Side-chain variants of a minibinder against the fructose-specific IIB component of a PTS system

The site considered here posed a problem of mixed chemistry. A helix and its neighbouring loops presented isoleucine, methionine and tyrosine side chains next to charged glutamates and lysines, so a binder had to cover nonpolar surface while accommodating groups that are normally solvated. The target was the fructose-specific IIB component of a phosphotransferase (PTS) system from the Terrabacteria group, possibly a single domain of that protein, and the binder was a helical minibinder of 77 residues.

Target sequence: MTKKIVAVTACIAGIAHTYMAAENLKKYAKKEGYSIKVETQGAMGLENRLSQSDIDDADVVIFAVDTTVQEADRFEGKKVYKVGTSAVVKDGKAAIDNAVAQVE

Starting binder sequence: SLSPKEKERRARALVRRYVREVVIVLDFPNAERIVAAMFRSLIRHLRRMGLEELVREAEELKRENLERVERWKRAHQ

This is the structural model for those sequences.
């Protein structure tokens, strides 16, 4: 079965880094054969909001964040891999690999 | 609590900030996808606010900035 990843990206400094991190996670998750859904939390609030079903079904949860995740109670009970947005921008493959390794 | 004029003023400032931040993305390998995602998100937000004139402006800016990404790629790769 394909591993299911959900992620949140959130950046203080600017708009672009939030989207850069999100797109890099999508790119490398797909290259590794995983499914992924990414919520961004930025200047306009939450976008592509993860449903509770998405979160409950996820094998892997990633917080690619530089700030507090809003509505974090949705993730209560889930093991979360946490990483900064700049690290994801620099190396999205490592972010995905490390997150998956955490649950294995 | 925001007046309609103040809401529009803030939205225009947000559009300008989005356009300004494209420069950060230009050197990134999947810049086209990132810029498309940025503007798609911005346009959805503006539409939810009922700012249809600004939606049309943002759609044009999206096209212009995707062309900018393509020109950058040809000039620097």
């Amino acid at each position: 079965m394909t591993k299911k990843i959900v992620a949140v990206t959130a950046c203080i400094a600017g708009i672009a880094h939030t989207y850069m991190a999100a797109e890099n996670l999508k790119k490398y998750a797909k290259k590794e054969g995983y499914s992924i859904k990414v919520e961004t939390q930025g200047a306009m609030g939450l976008e592509n909001r993860l449903s509770q079903s998405d979160i409950d079904d996820a094998d892997v949860v990633i917080f690619a964040v530089d700030t507090t995740v809003q509505e974090a109670d949705r993730f209560e009970g889930k093991k979360v891999y946490k990483v900064g947005t700049s690290a994801v921008v620099k190396d999205g493959k490592a972010a995905i690999d490390n997150a998956v390794a955490q649950v294995e | 609590s925001l007046s309609p004029k103040e809401k529009e003023r803030r939205a225009r400032a947000l559009v300008r900030r989005y356009v300004r931040e494209v420069v950060i993305v230009l050197d990134f390998p999947n810049a086209e996808r990132i810029v498309a995602a940025m503007f798609r998100s911005l346009i959805r937000h503006l539409r939810r606010m009922g700012l249809e004139e600004l939606v049309r402006e943002a759609e044009e800016l999206k096209r212009e900035n995707l062309e900018r990404v393509e020109r950058w790629k040809r000039a620097h790769q």

Each step introduced a mutation into the baseline, meaning the best design up to that point. All structures and outcomes reflected a computational picture of the interface, and none was measured in a laboratory.

When L42→V was introduced into the starting design in step 1, predicted binding was essentially unchanged. Binder L42, in helix 2, only grazed target M44, whereas valine packed against it. The closer nonpolar contact brought no evident benefit, and the starting design remained the baseline.

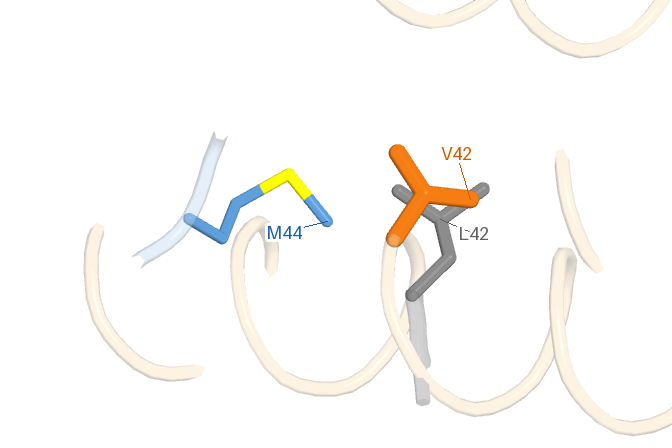
L42→V beside target M44, with the old side chain in gray, the new one in orange and target residues in blue. These views use one predicted model apiece and draw its polar contacts as dashes; a bond that most other predictions lack is treated as absent in the text.

In step 2, R17→M was classed as neutral for predicted affinity. Both side chains lay against target I15 from binder helix 1, suggesting that methionine could stand in for the aliphatic stem of arginine. Elsewhere, binder R33 was no longer close to the like charge of target K30. The mutation was not kept.

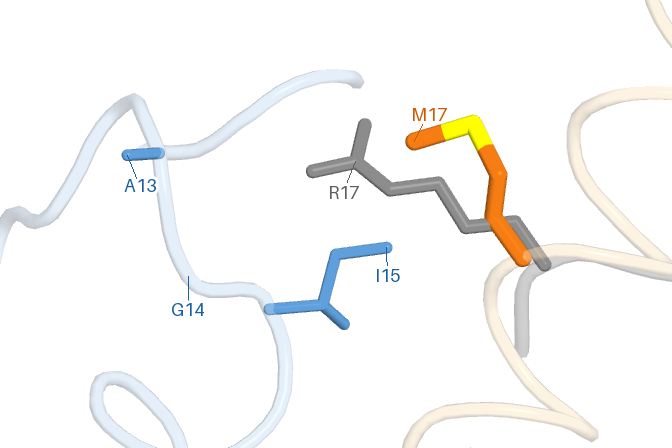
R17→M with target A13, G14 and I15.

Following E21→Q in step 3, the binder was predicted to bind about as strongly as before. Binder E21, in helix 1, packed against target I15 and A16 and hydrogen-bonded to their backbone. Glutamine did the same, so the interaction apparently did not require a negative charge. The baseline retained E21.

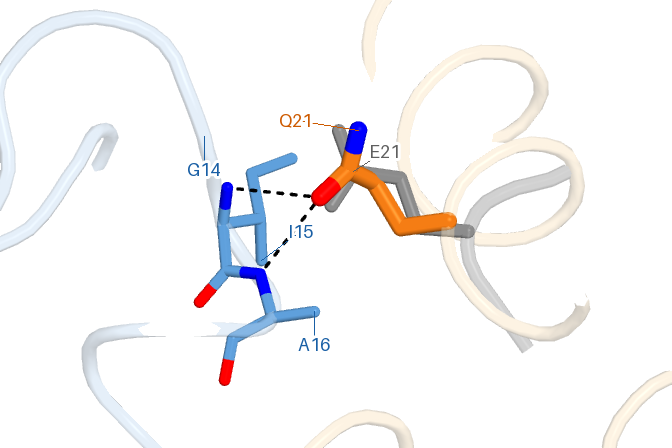
E21→Q with target G14, I15 and A16.

For this binder, I34→V in step 4 helped predicted binding. From helix 2, both isoleucine and valine rested against target Y19, M20 and E23. Elsewhere, binder R44 gained a salt bridge to target E47, binder R33 was no longer near target K30, and binder Y18 lost its hydrogen bond and packing with target Y19. Valine keeps the branched, nonpolar character of isoleucine with one carbon fewer and may have fitted more easily against the target helix, although its unchanged partners left the cause uncertain. This variant became the baseline.

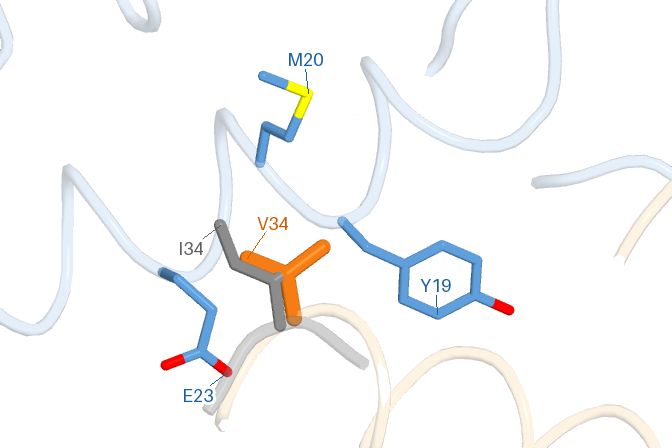
I34→V with target Y19, M20 and E23.

With S41→A in step 5, computed binding came out stronger than for the baseline. Binder S41, in helix 2, had hydrogen-bonded to target Y19 and E47 and packed against Y19, and alanine kept only the packing. Binder Y18 regained its hydrogen bond and packing with target Y19, while binder M38 lost contact with target A16. An interfacial hydroxyl must shed water to form its bonds, so a methyl group beside the aromatic ring may have been the better exchange. The higher helix propensity of alanine could also have contributed. A41 was carried forward with V34.

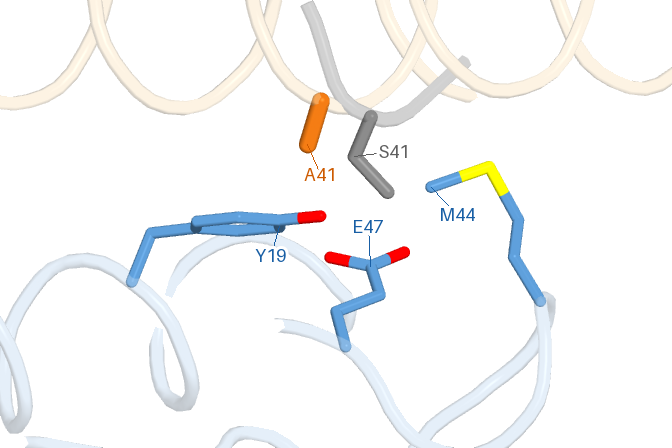
S41→A with target Y19, M44 and E47.

The prediction in step 6 was that binding would stay about the same if H45→Y was introduced. Histidine and tyrosine at this helix 2 position each leaned on target M44. Either ring seemed an adequate partner for the methionine, and the larger one found nothing further to contact. H45 stayed in the baseline.

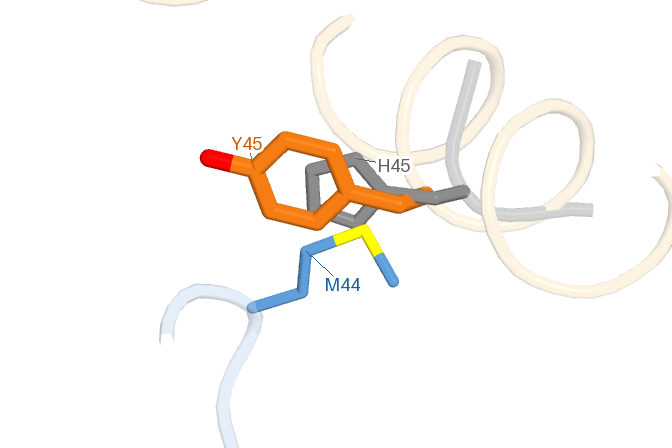
H45→Y beside target M44.

When Y18→F was made in step 7, modelled binding was left much as it had been. Binder Y18, in helix 1, contacted target I15, Y19 and M44 and formed a hydrogen bond with Y19. Phenylalanine preserved the packing without that bond, implying that the hydroxyl added little overall. The mutation was not adopted.

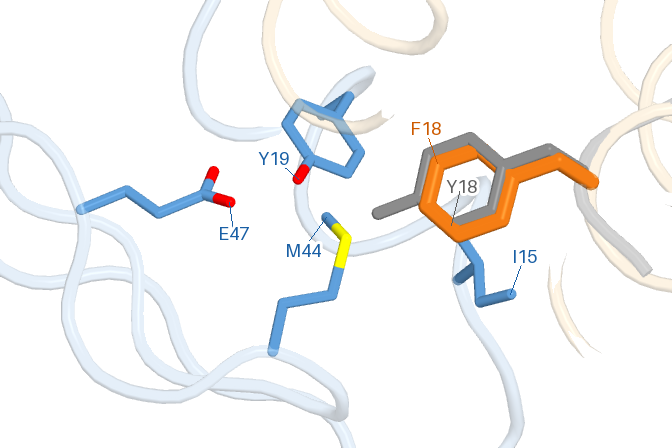
Y18→F with target I15, Y19, M44 and E47.

In step 8, N30→L was predicted to be affinity-enhancing. Binder N30, in the loop between helices 1 and 2, had made only marginal contact with target E23 and K27. Leucine packed against both, and binder R33 also came to rest against target E23. Glutamate and lysine carry their charges at the ends of methylene chains, and leucine probably covered those nonpolar stretches better than the polar asparagine could. L30 joined V34 and A41 in the baseline.

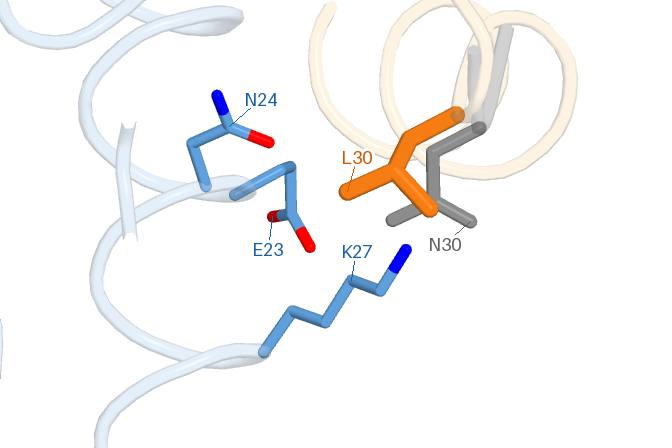
N30→L with target E23, N24 and K27.

Following F28→Y in step 9, the binder was expected to hold the target about as well as before. Binder F28, in the same loop, lay against target M20, N24 and V89. Tyrosine still packed against M20 and V89, and it hydrogen-bonded to N24 and the backbone of V89. Binder A37 gained contact with target E23, while packing was lost between binder V25 and target M20 and between binder R33 and target E23. These losses, or the cost of desolvating the hydroxyl, may have offset the new bonds. F28 was retained.

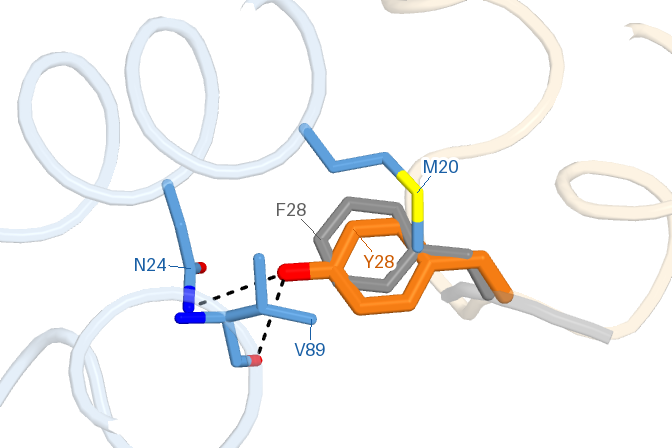
F28→Y with target M20, N24 and V89.

For this binder, E53→K in step 10 was computed to be binding-neutral. The position lay in helix 3, where neither side chain made persistent contact with the target, which probably explained why a charge reversal mattered so little. The baseline was unchanged.

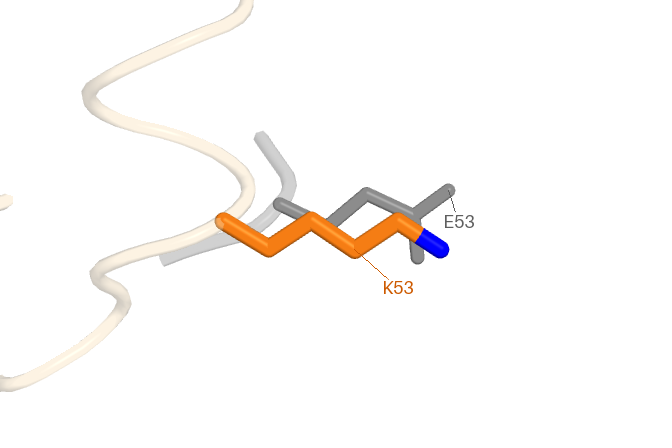
E53→K, with no target residue near enough to be drawn.

With Y18→V in step 11, predicted binding came out about equal to that of the baseline. Valine kept the contact with target M44 but gave up those that tyrosine had made with target I15 and Y19, including the hydrogen bond. Binder M38 gained packing with target A16, binder A41 did so with target M44, and binder E21 shifted its packing from target A16 to G14. These adjustments may have compensated for the missing ring. Y18 remained in place.

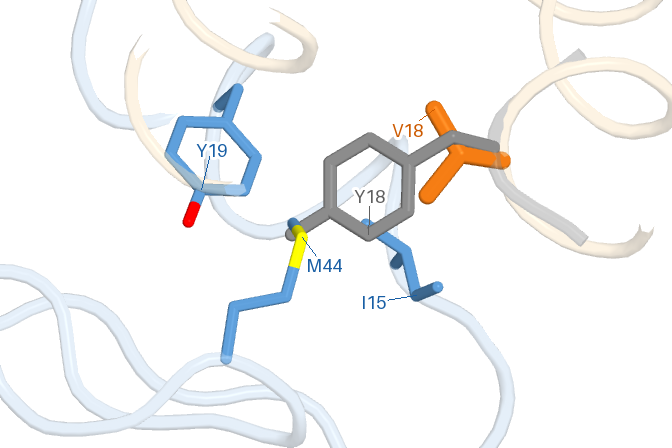
Y18→V with target I15, Y19 and M44.

Step 12 predicted that binding would weaken if V34→I was introduced. The restored isoleucine touched target Y19, M20 and E23 just as valine had, so the contacts did not explain the difference. The result nevertheless agreed with step 4, now in a binder carrying A41 and L30, and supported the inference that room at this position was limited. V34 was kept.

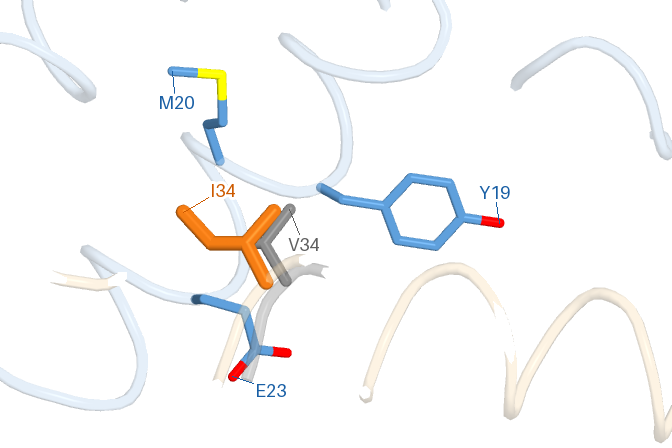
V34→I with target Y19, M20 and E23.

When R33→I was introduced in step 13, computed binding was essentially unaltered. Binder R33, in helix 2, both packed against target E23 and formed a salt bridge with it, whereas isoleucine supplied only the packing. Binder R44 and R48 meanwhile gained salt bridges to target E47. The original ion pair may therefore have been either dispensable or compensated. The mutation was not carried forward.

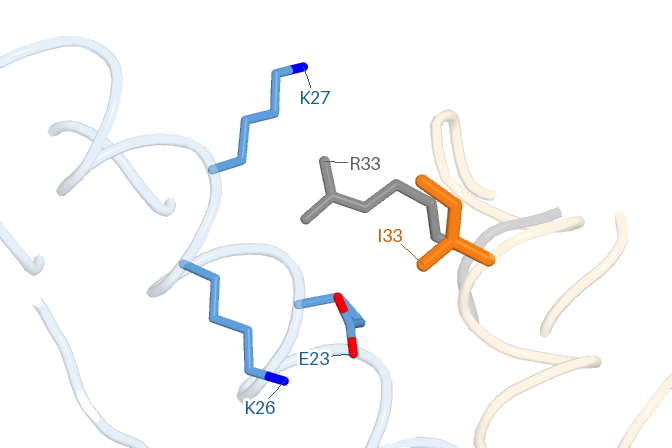
R33→I with target E23, K26 and K27.

In step 14, R33→H was classed as affinity-neutral in the prediction. Histidine likewise kept the packing against target E23 and lost the salt bridge, this time with no new ion pairs elsewhere. That favored the view that the bridge contributed little, as is common for charge pairs competing with water. The baseline retained R33.

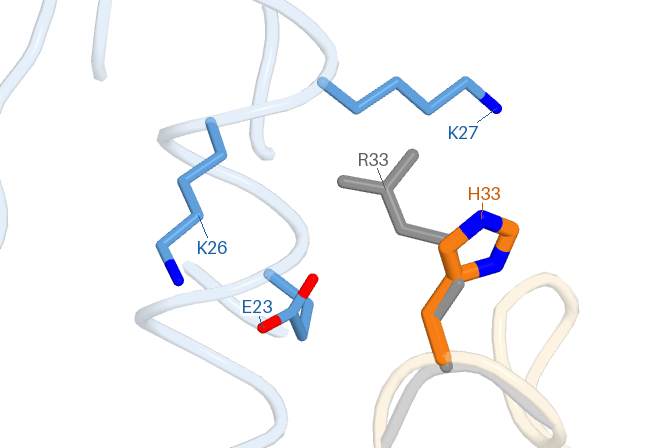
R33→H with target E23, K26 and K27.

Following L30→Y in step 15, the binder was predicted to bind more weakly. Leucine had spanned target E23 and K27, whereas tyrosine packed against K27 alone and hydrogen-bonded to it. Binder R33 also lost its packing with target E23. As with asparagine at this position, poor coverage of E23 was a plausible cause, and the added hydrogen bond apparently did not make up for it. L30 was kept.

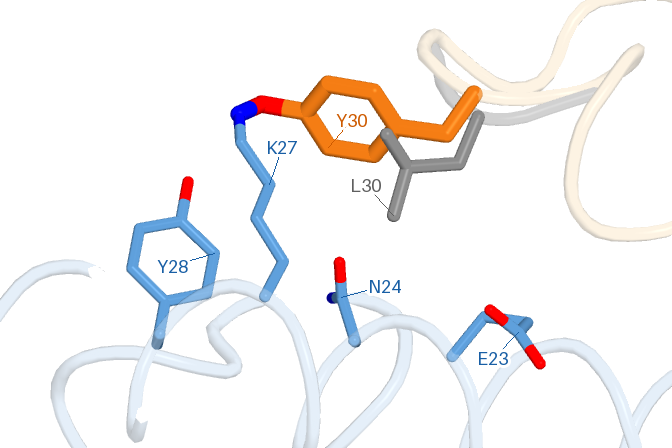
L30→Y with target E23, N24, K27 and Y28.

For this binder, R17→K in step 16 was neutral for modelled binding. Lysine lay against target I15 as arginine had and added a hydrogen bond to the backbone of target A13. Together with the methionine variant, this suggested that a long aliphatic segment sufficed here, with little dependence on the terminal group. R17 was retained.

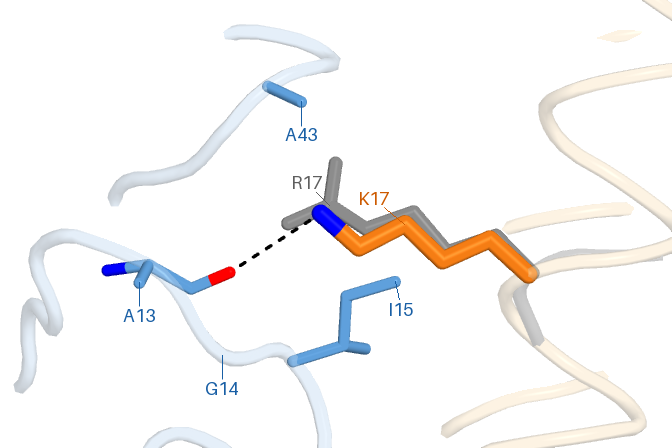
R17→K with target A13, G14, I15 and A43.

The best design overall was the baseline established in step 8, carrying N30→L + I34→V + S41→A. Its predicted binding was far better than that of the starting design, and its interface was modelled with confidence.

Final binder sequence: SLSPKEKERRARALVRRYVREVVIVLDFPLAERVVAAMFRALIRHLRRMGLEELVREAEELKRENLERVERWKRAHQ

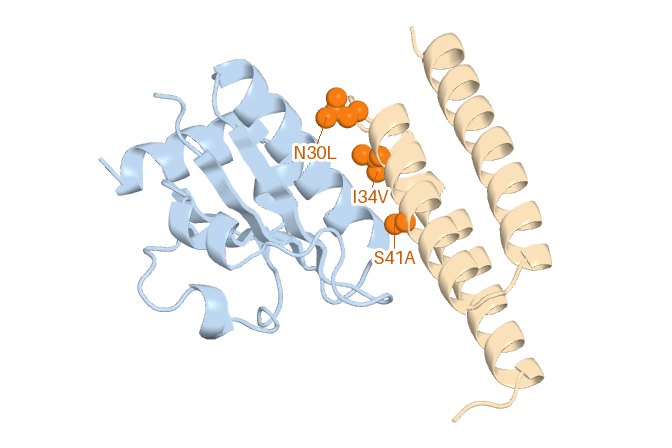
The whole final complex, with the target in pale blue, the binder in pale orange and the side chains that differ from the start as orange spheres.

Taken together, the predictions favored closely fitting nonpolar side chains along the target helix bearing Y19, M20, E23 and K27. They preferred leucine to asparagine or tyrosine at binder position 30, across target E23 and K27. They preferred valine to isoleucine at position 34, against target Y19, M20 and E23, and alanine to serine at position 41, beside target Y19.

The other interface positions tested were more permissive. Binder position 17 accepted long side chains against target I15, position 21 accepted an acid or an amide bonded to the target backbone, and positions 28 and 45 accepted either of the rings tried. Position 18 did not need its ring, nor position 33 its charge. Binder L14, I24, V25 and M38 completed the nonpolar surface against target M44, A16, M20 and Y19, respectively, but were not varied. The choices that the predictions disfavored were extra bulk at position 34, a small polar or large aromatic residue at position 30, and a hydroxyl at position 41. Hydrogen bonds added at positions 17, 28 and 30 brought no predicted gain, so fit appeared to be a better guide at this site than additional polar contacts.